Designing a nanobody against bacterial ribosomal protein bS20

An arginine on a helix of bS20, a protein of the bacterial small ribosomal subunit, lay where the starting nanobody's CDR1, CDR2 and framework met. The target surface around it mixed basic side chains with hydrophobic patches. Every structure and binding effect described here was predicted by computer rather than measured.

Target sequence: MPRIKSQIARLKTNQRDNVVNKTRKSQLKTAIKKFEAVLATNNKDEILKATKQVESVIDSTARTGTIHRNKASRTKSRIQKQINKIMGAK

Starting nanobody: EVQLVESGGGVVQPGRSLRLSCAASGFILGLYRMHWVRQAPGKGLEWIGNIKDDGTTNYNPSLKSLVTISRDDSTNTLYLQMNSLRAEDTAIYYCARENDPFPDDPDFDPDAVSWGKGTLVTVSS

Numbering runs sequentially along each chain, with no antibody scheme, which makes that arginine target R78. Binder L31 rested against it, D73 paired with its charge, and G30 and D53 made backbone hydrogen bonds to it. The binder's CDR3 reached across to target K25, L28 and K29. Each round edited the template, meaning the best binder so far.

1. The edits I28Y, D105S and P110Y were together predicted to be severely damaging. In the template, CDR1 residue I28 nestled among target F35, L39, I79 and Q82, while the two CDR3 positions had no lasting contacts. The variant could not be placed reliably on the target. Tyrosine may have been too bulky for that patch, although its effect was not isolated.

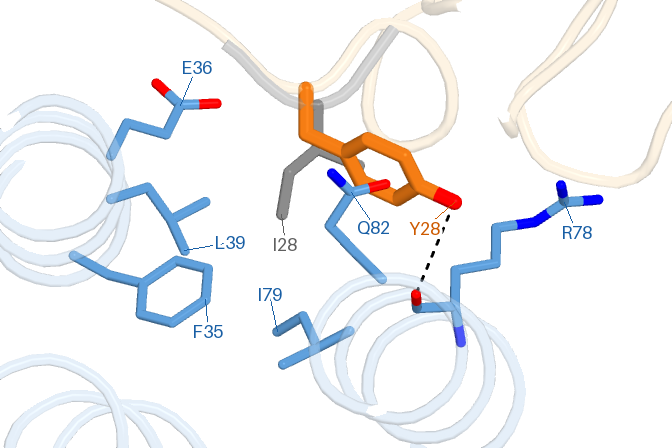
I28Y beside target F35, L39, I79 and Q82, with the old side chain gray, the new one orange and target residues blue. These views use one predicted model apiece and draw its polar contacts as dashes; the text follows the consensus of the predictions, so the two can differ.

2. F102Y with D109W, both in CDR3, was predicted to be damaging. Binder F102 had lain against target L28, I32, I67 and K71. Tyrosine gained a hydrogen bond to target T75 but left I67, and position 109 stayed out of steady contact. The binder shifted and lost CDR2 packing against target K71 and R74, which may have outweighed the new bond.

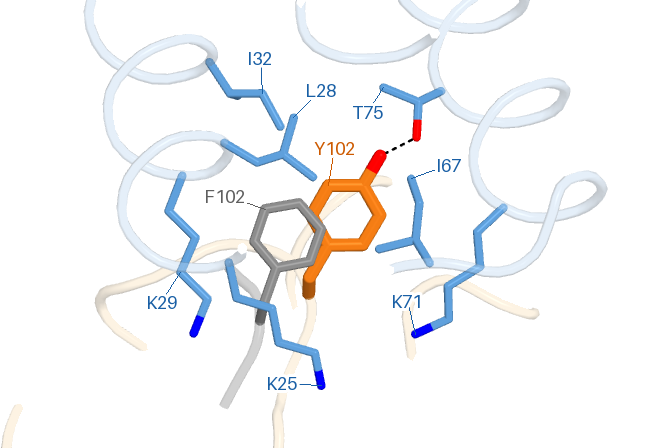
F102Y among target L28, I32, I67, K71 and T75.

3. Combining D53M with D107G was predicted to be highly damaging. Binder D53, in CDR2, had formed salt bridges with target K71 and R74, whereas D107 in CDR3 only grazed target R3 and R10. No dependable complex emerged, plausibly because uncharged methionine could not replace those bridges.

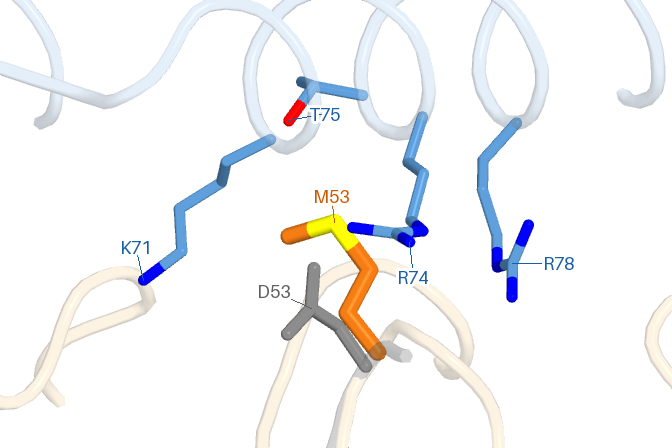
D53M near target K71, R74, T75 and R78.

4. The single CDR1 edit L31I was predicted to be advantageous and entered the template. Isoleucine kept leucine's contacts with target T75 and R78, reached target I32 and added a backbone hydrogen bond to K71. As the binder shifted, its D100 gained a salt bridge with target K29. Branching closer to the backbone apparently gave a better fit with no change in size.

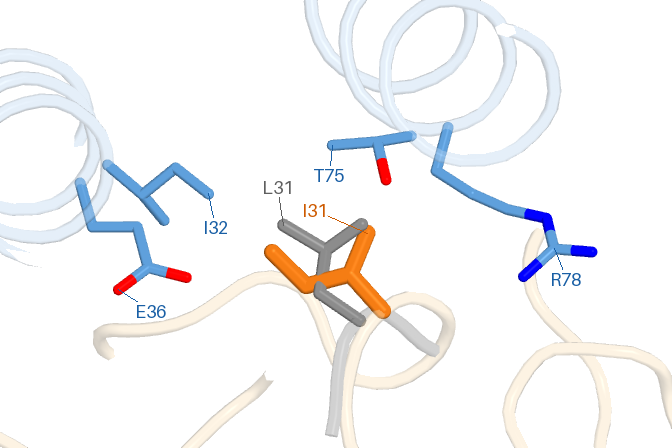
L31I with target I32, E36, T75 and R78.

5. For I28W, D54G and F102V together, the predicted effect was severely damaging, and the binding arrangement became uncertain. Tryptophan may have crowded the patch around target F35, glycine removed a CDR2 side chain that had leaned on target R74, and valine offered target L28 and I32 less surface. Any of these could have been responsible.

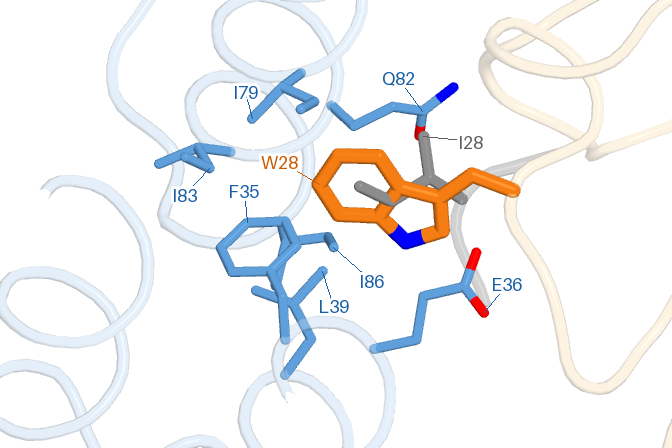
I28W beside target F35, L39, I79, I83 and I86.

6. This round brought I31L, D53M and P106D, a set predicted to be very damaging. It reversed the edit from round 4 and removed the charge facing target K71 and R74, while P106 in CDR3 had no regular partner to lose. As in the earlier round containing D53M, no trustworthy placement was found.

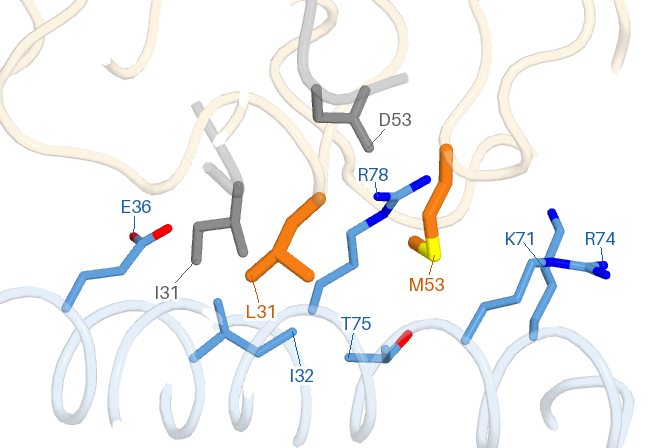
I31L and D53M with target I32, K71, R74 and R78.

7. Pairing I31L with the CDR3 edit P101N was predicted to be damaging. Leucine lost touch with target I32 and gave up the backbone bond to K71. Binder P101 had rested on target K29 and made its own backbone bond to K71, but asparagine merely brushed both. Given round 4, the return to leucine could account for some or all of the decline.

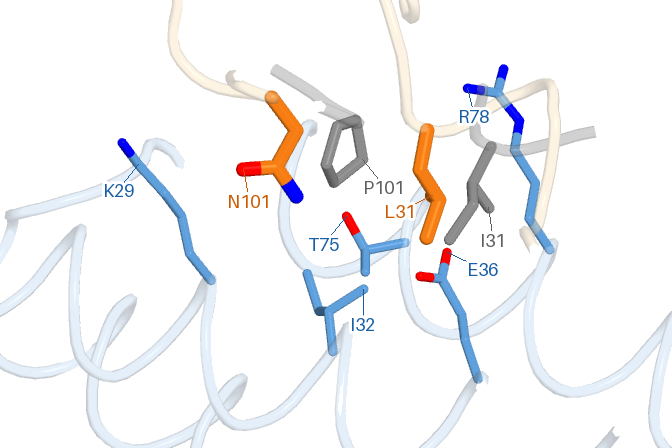
I31L and P101N near target K29, I32, T75 and R78.

8. On its own, P101Y was predicted to be damaging. The tyrosine traded proline's contacts for packing against target L28, I32 and K71 and a hydrogen bond to T75. However, the binder moved: I31 lost its backbone bond to target K71, D53 its packing there, and F102 its backbone bond to target K25. The ring seemingly gained its place at its neighbors' expense.

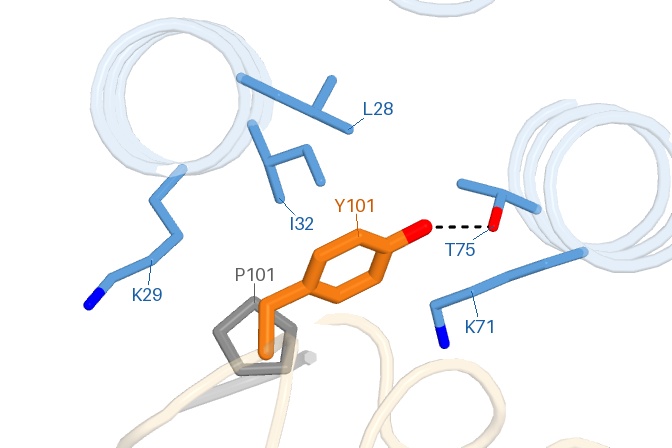
P101Y near target L28, I32, K71 and T75, with the old binder overlaid on the new pose.

9. F27R, D53Y and P101Y were jointly predicted to be severely damaging, leaving no credible model of the complex. Binder F27, in CDR1, had only skimmed target E36. Because P101Y alone had done less harm, the other edits probably contributed, with loss of the D53 salt bridges a likely cause.

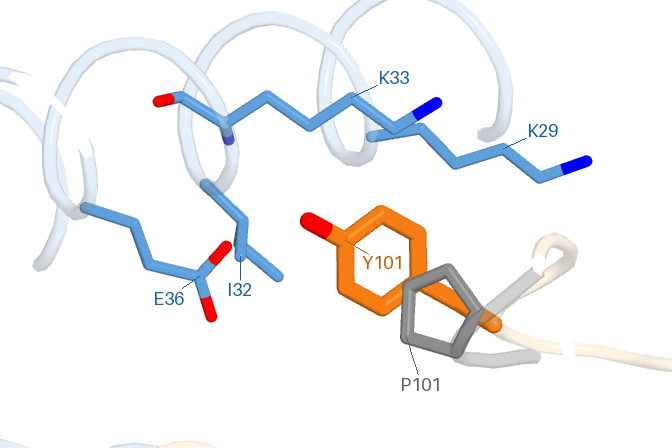
P101Y near target K29, I32, K33 and E36, with the variant overlaid on the earlier pose.

10. E98D with P101Y was predicted to be tolerated, about level with the template, which was retained. Tyrosine made the same contacts as in round 8, and binder I31 and D53 again loosened their hold on target K71. Comparing the two rounds suggested that E98D offset tyrosine's cost. The contacts did not show how, since neither acid at this CDR3 position steadily touched the target.

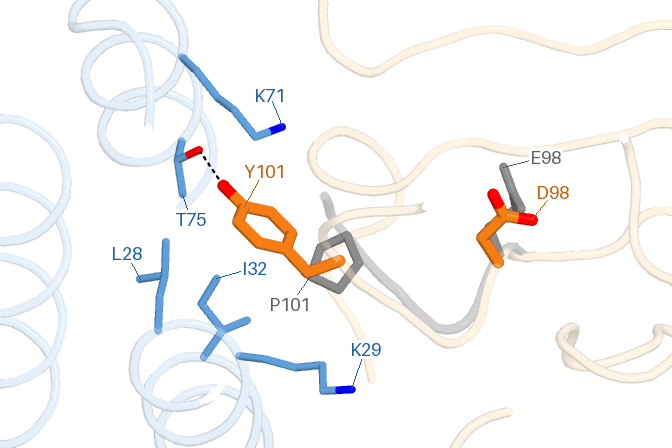
P101Y and E98D with target L28, K29, I32, K71 and T75.

11. The pair Y32K and D53E was predicted to be highly damaging, and the binder's position could not be established. Its Y32, in CDR1, had lain against target E36 and hydrogen-bonded to it. Lysine might have paired with that acid, and glutamate kept the charge facing target K71 and R74, so complementary charges alone appeared insufficient.

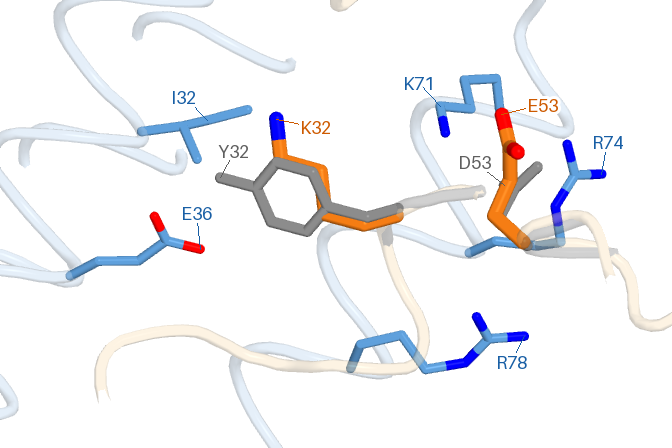
D53E and Y32K near target E36, K71 and R74, with the variant superposed on the earlier pose.

12. Made alone, D53Y was predicted to be severely damaging. A large neutral ring replaced the small acid bridging target K71 and R74, and no convincing complex remained. This edit could therefore have been enough to cause the outcome of round 9.

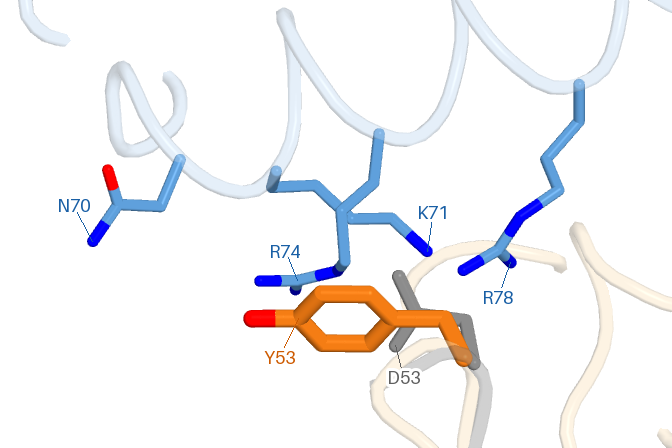
D53Y beside target N70, K71, R74 and R78, with the variant set onto the earlier pose.

13. The CDR3 edit P103N was predicted to be tolerated, with no clear gain, and the template stayed as it was. Neither side chain had a lasting target contact, which may explain the tolerance. Binder I31 slipped off target I32 and F102 lost its backbone bond to target K25, at little apparent cost.

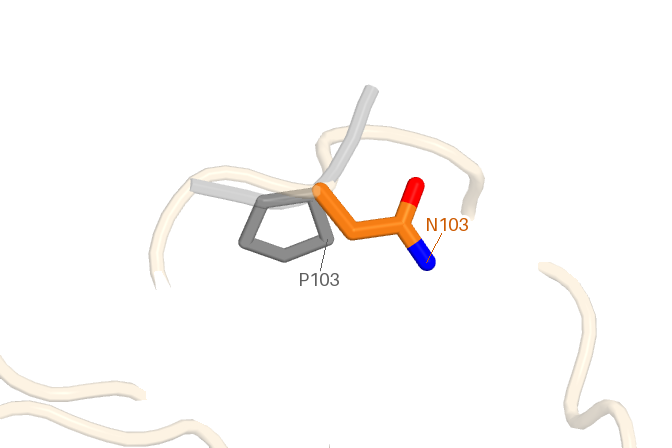
P103N with the old binder overlaid on the new pose and no target residue near enough to draw.

14. Together, I28V, D100Y and D104E were predicted to be very damaging and gave no reliable binding geometry. Valine shortened the side chain facing target F35 and L39, tyrosine removed the acid paired with target K29, and glutamate lengthened the one paired with target K25. Their separate costs could not be told apart.

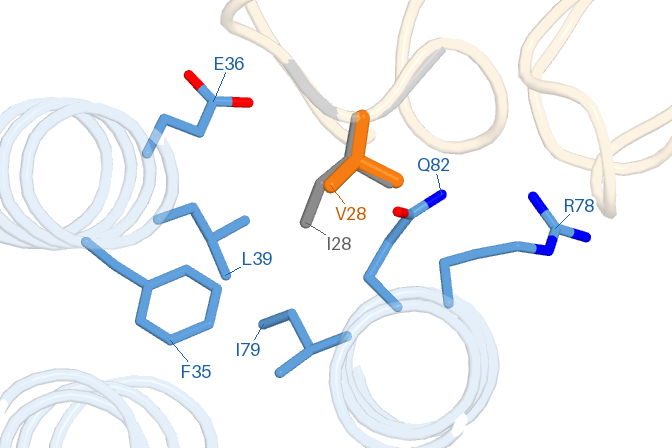
I28V near target F35, L39, I79 and Q82, with the variant overlaid on the earlier pose.

15. For D53Q alone, the predicted effect was severely damaging, with the binder's placement unresolved. Glutamine could still form hydrogen bonds, but it was longer than aspartate and uncharged. Polarity by itself apparently did not satisfy target K71 and R74.

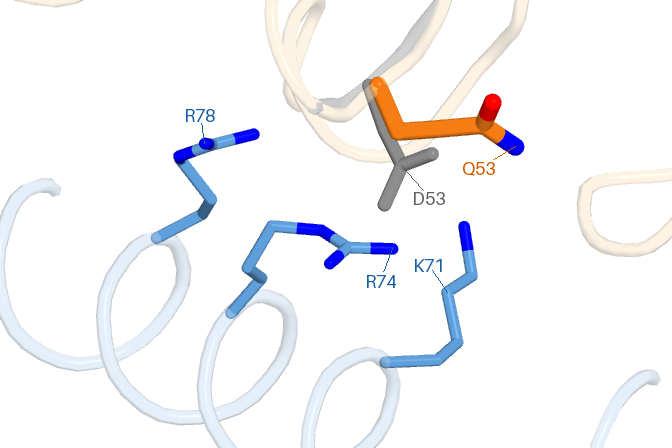
D53Q beside target K71, R74 and R78, with the variant superposed on the earlier pose.

16. The adjacent CDR3 edits F102L, P103N and D104E were predicted to be advantageous, and all were carried forward. Leucine lay against target K25, L28 and K29, giving up phenylalanine's contacts with I32, I67 and K71. Binder N103 had no steady partner, E104 lost the salt bridge to target K25, and binder F108 gained a backbone-to-backbone hydrogen bond with target R3. These mixed changes did not readily explain the gain, and no single edit could be credited.

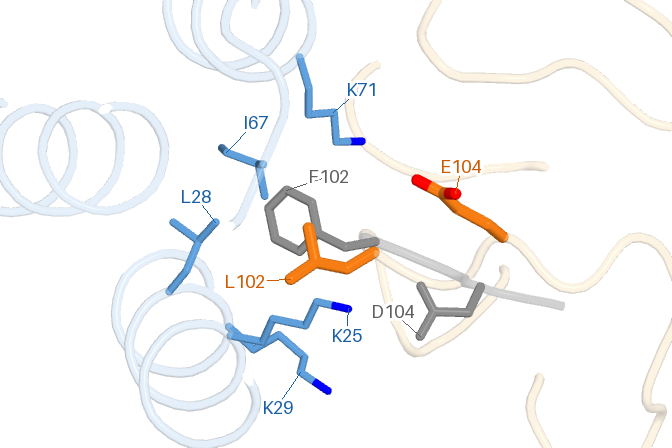
F102L and D104E near target K25, L28 and K29, with the old binder overlaid on the new pose.

17. E98D and P101Y, applied to this new template, were predicted to be advantageous and were kept. Binder D98 still had no steady contact. Y101 settled against target L28, I32, K71 and T75, hydrogen-bonded to T75 and retained proline's backbone bond to K71. The binder shifted, losing contacts near the target's N terminus, while its I31 regained the backbone bond to target K71. Since the same pair had been neutral in round 10, the smaller L102 may have left room that F102 had occupied.

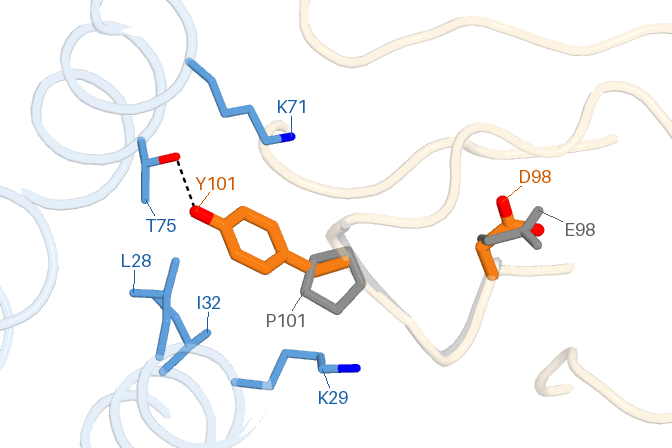
P101Y and E98D among target L28, I32, K71 and T75.

18. D53N with L102W was predicted to be highly damaging, and the complex could not be modelled with confidence. Asparagine kept aspartate's shape but not its charge toward target K71 and R74. Tryptophan added bulk where leucine had touched target K25, L28 and I67. Either edit could have done the harm.

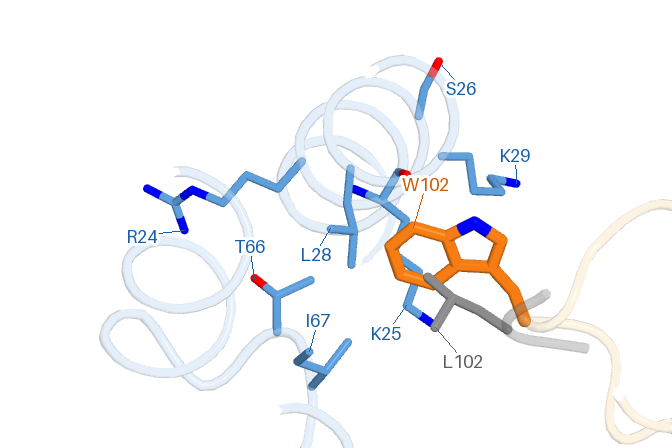
L102W near target K25, L28, K29 and I67, with the variant set onto the earlier pose.

19. Y32Q by itself was predicted to be severely damaging, leaving the binding mode in doubt. Glutamine could in principle donate a hydrogen bond to target E36, as tyrosine had. The result suggested that the ring's packing, reach or rigidity mattered too.

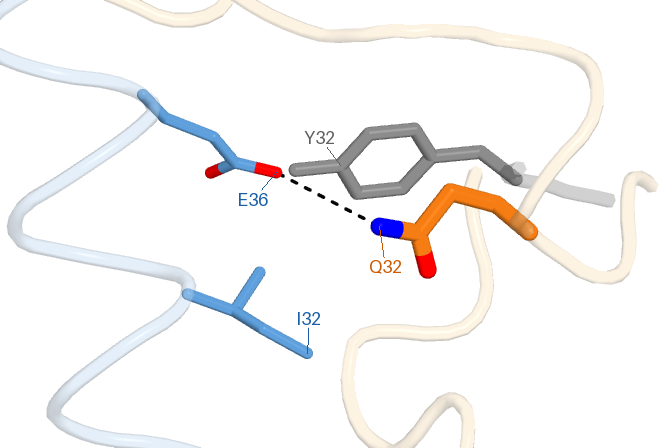
Y32Q beside target I32 and E36.

The best design was the template from round 17, carrying L31I, E98D, P101Y, F102L, P103N and D104E. It was predicted to be far better than the starting nanobody, and its interface was modelled with confidence.

Final nanobody: EVQLVESGGGVVQPGRSLRLSCAASGFILGIYRMHWVRQAPGKGLEWIGNIKDDGTTNYNPSLKSLVTISRDDSTNTLYLQMNSLRAEDTAIYYCARDNDYLNEDPDFDPDAVSWGKGTLVTVSS

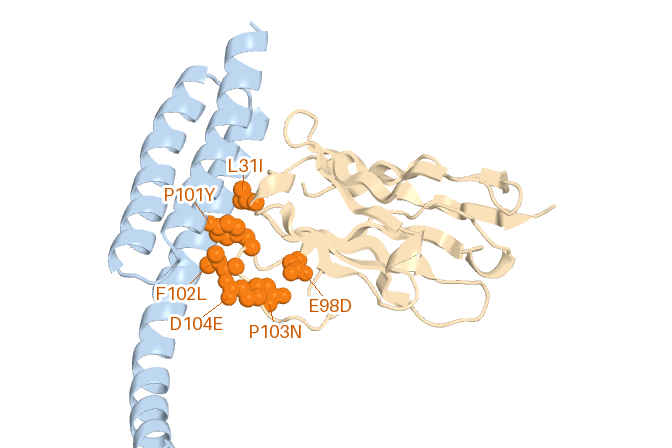
The whole final complex, with the target pale blue, the binder pale orange and side chains that differ from the start as orange spheres.

Against this target, the predictions favored a short acid at binder position 53, facing target K71 and R74, and a tyrosine at position 32, facing target E36. Single edits at either position were very costly in the models. Isoleucine was preferred to leucine at position 31, against target I32, T75 and R78. Binder I28 filled the hydrophobic patch at target F35, L39 and I79, although its replacements were only tried alongside other edits. Binder D73 paired with target R78 and K81, and D100 with target K29, but neither acid was tested alone.

In CDR3, the predictions favored tyrosine at 101, reaching target T75, beside leucine at 102, in a loop that also carried D98, N103 and E104. They argued against introducing that tyrosine alone next to F102, against replacing D53 or Y32 and, less certainly, against changing the size of I28.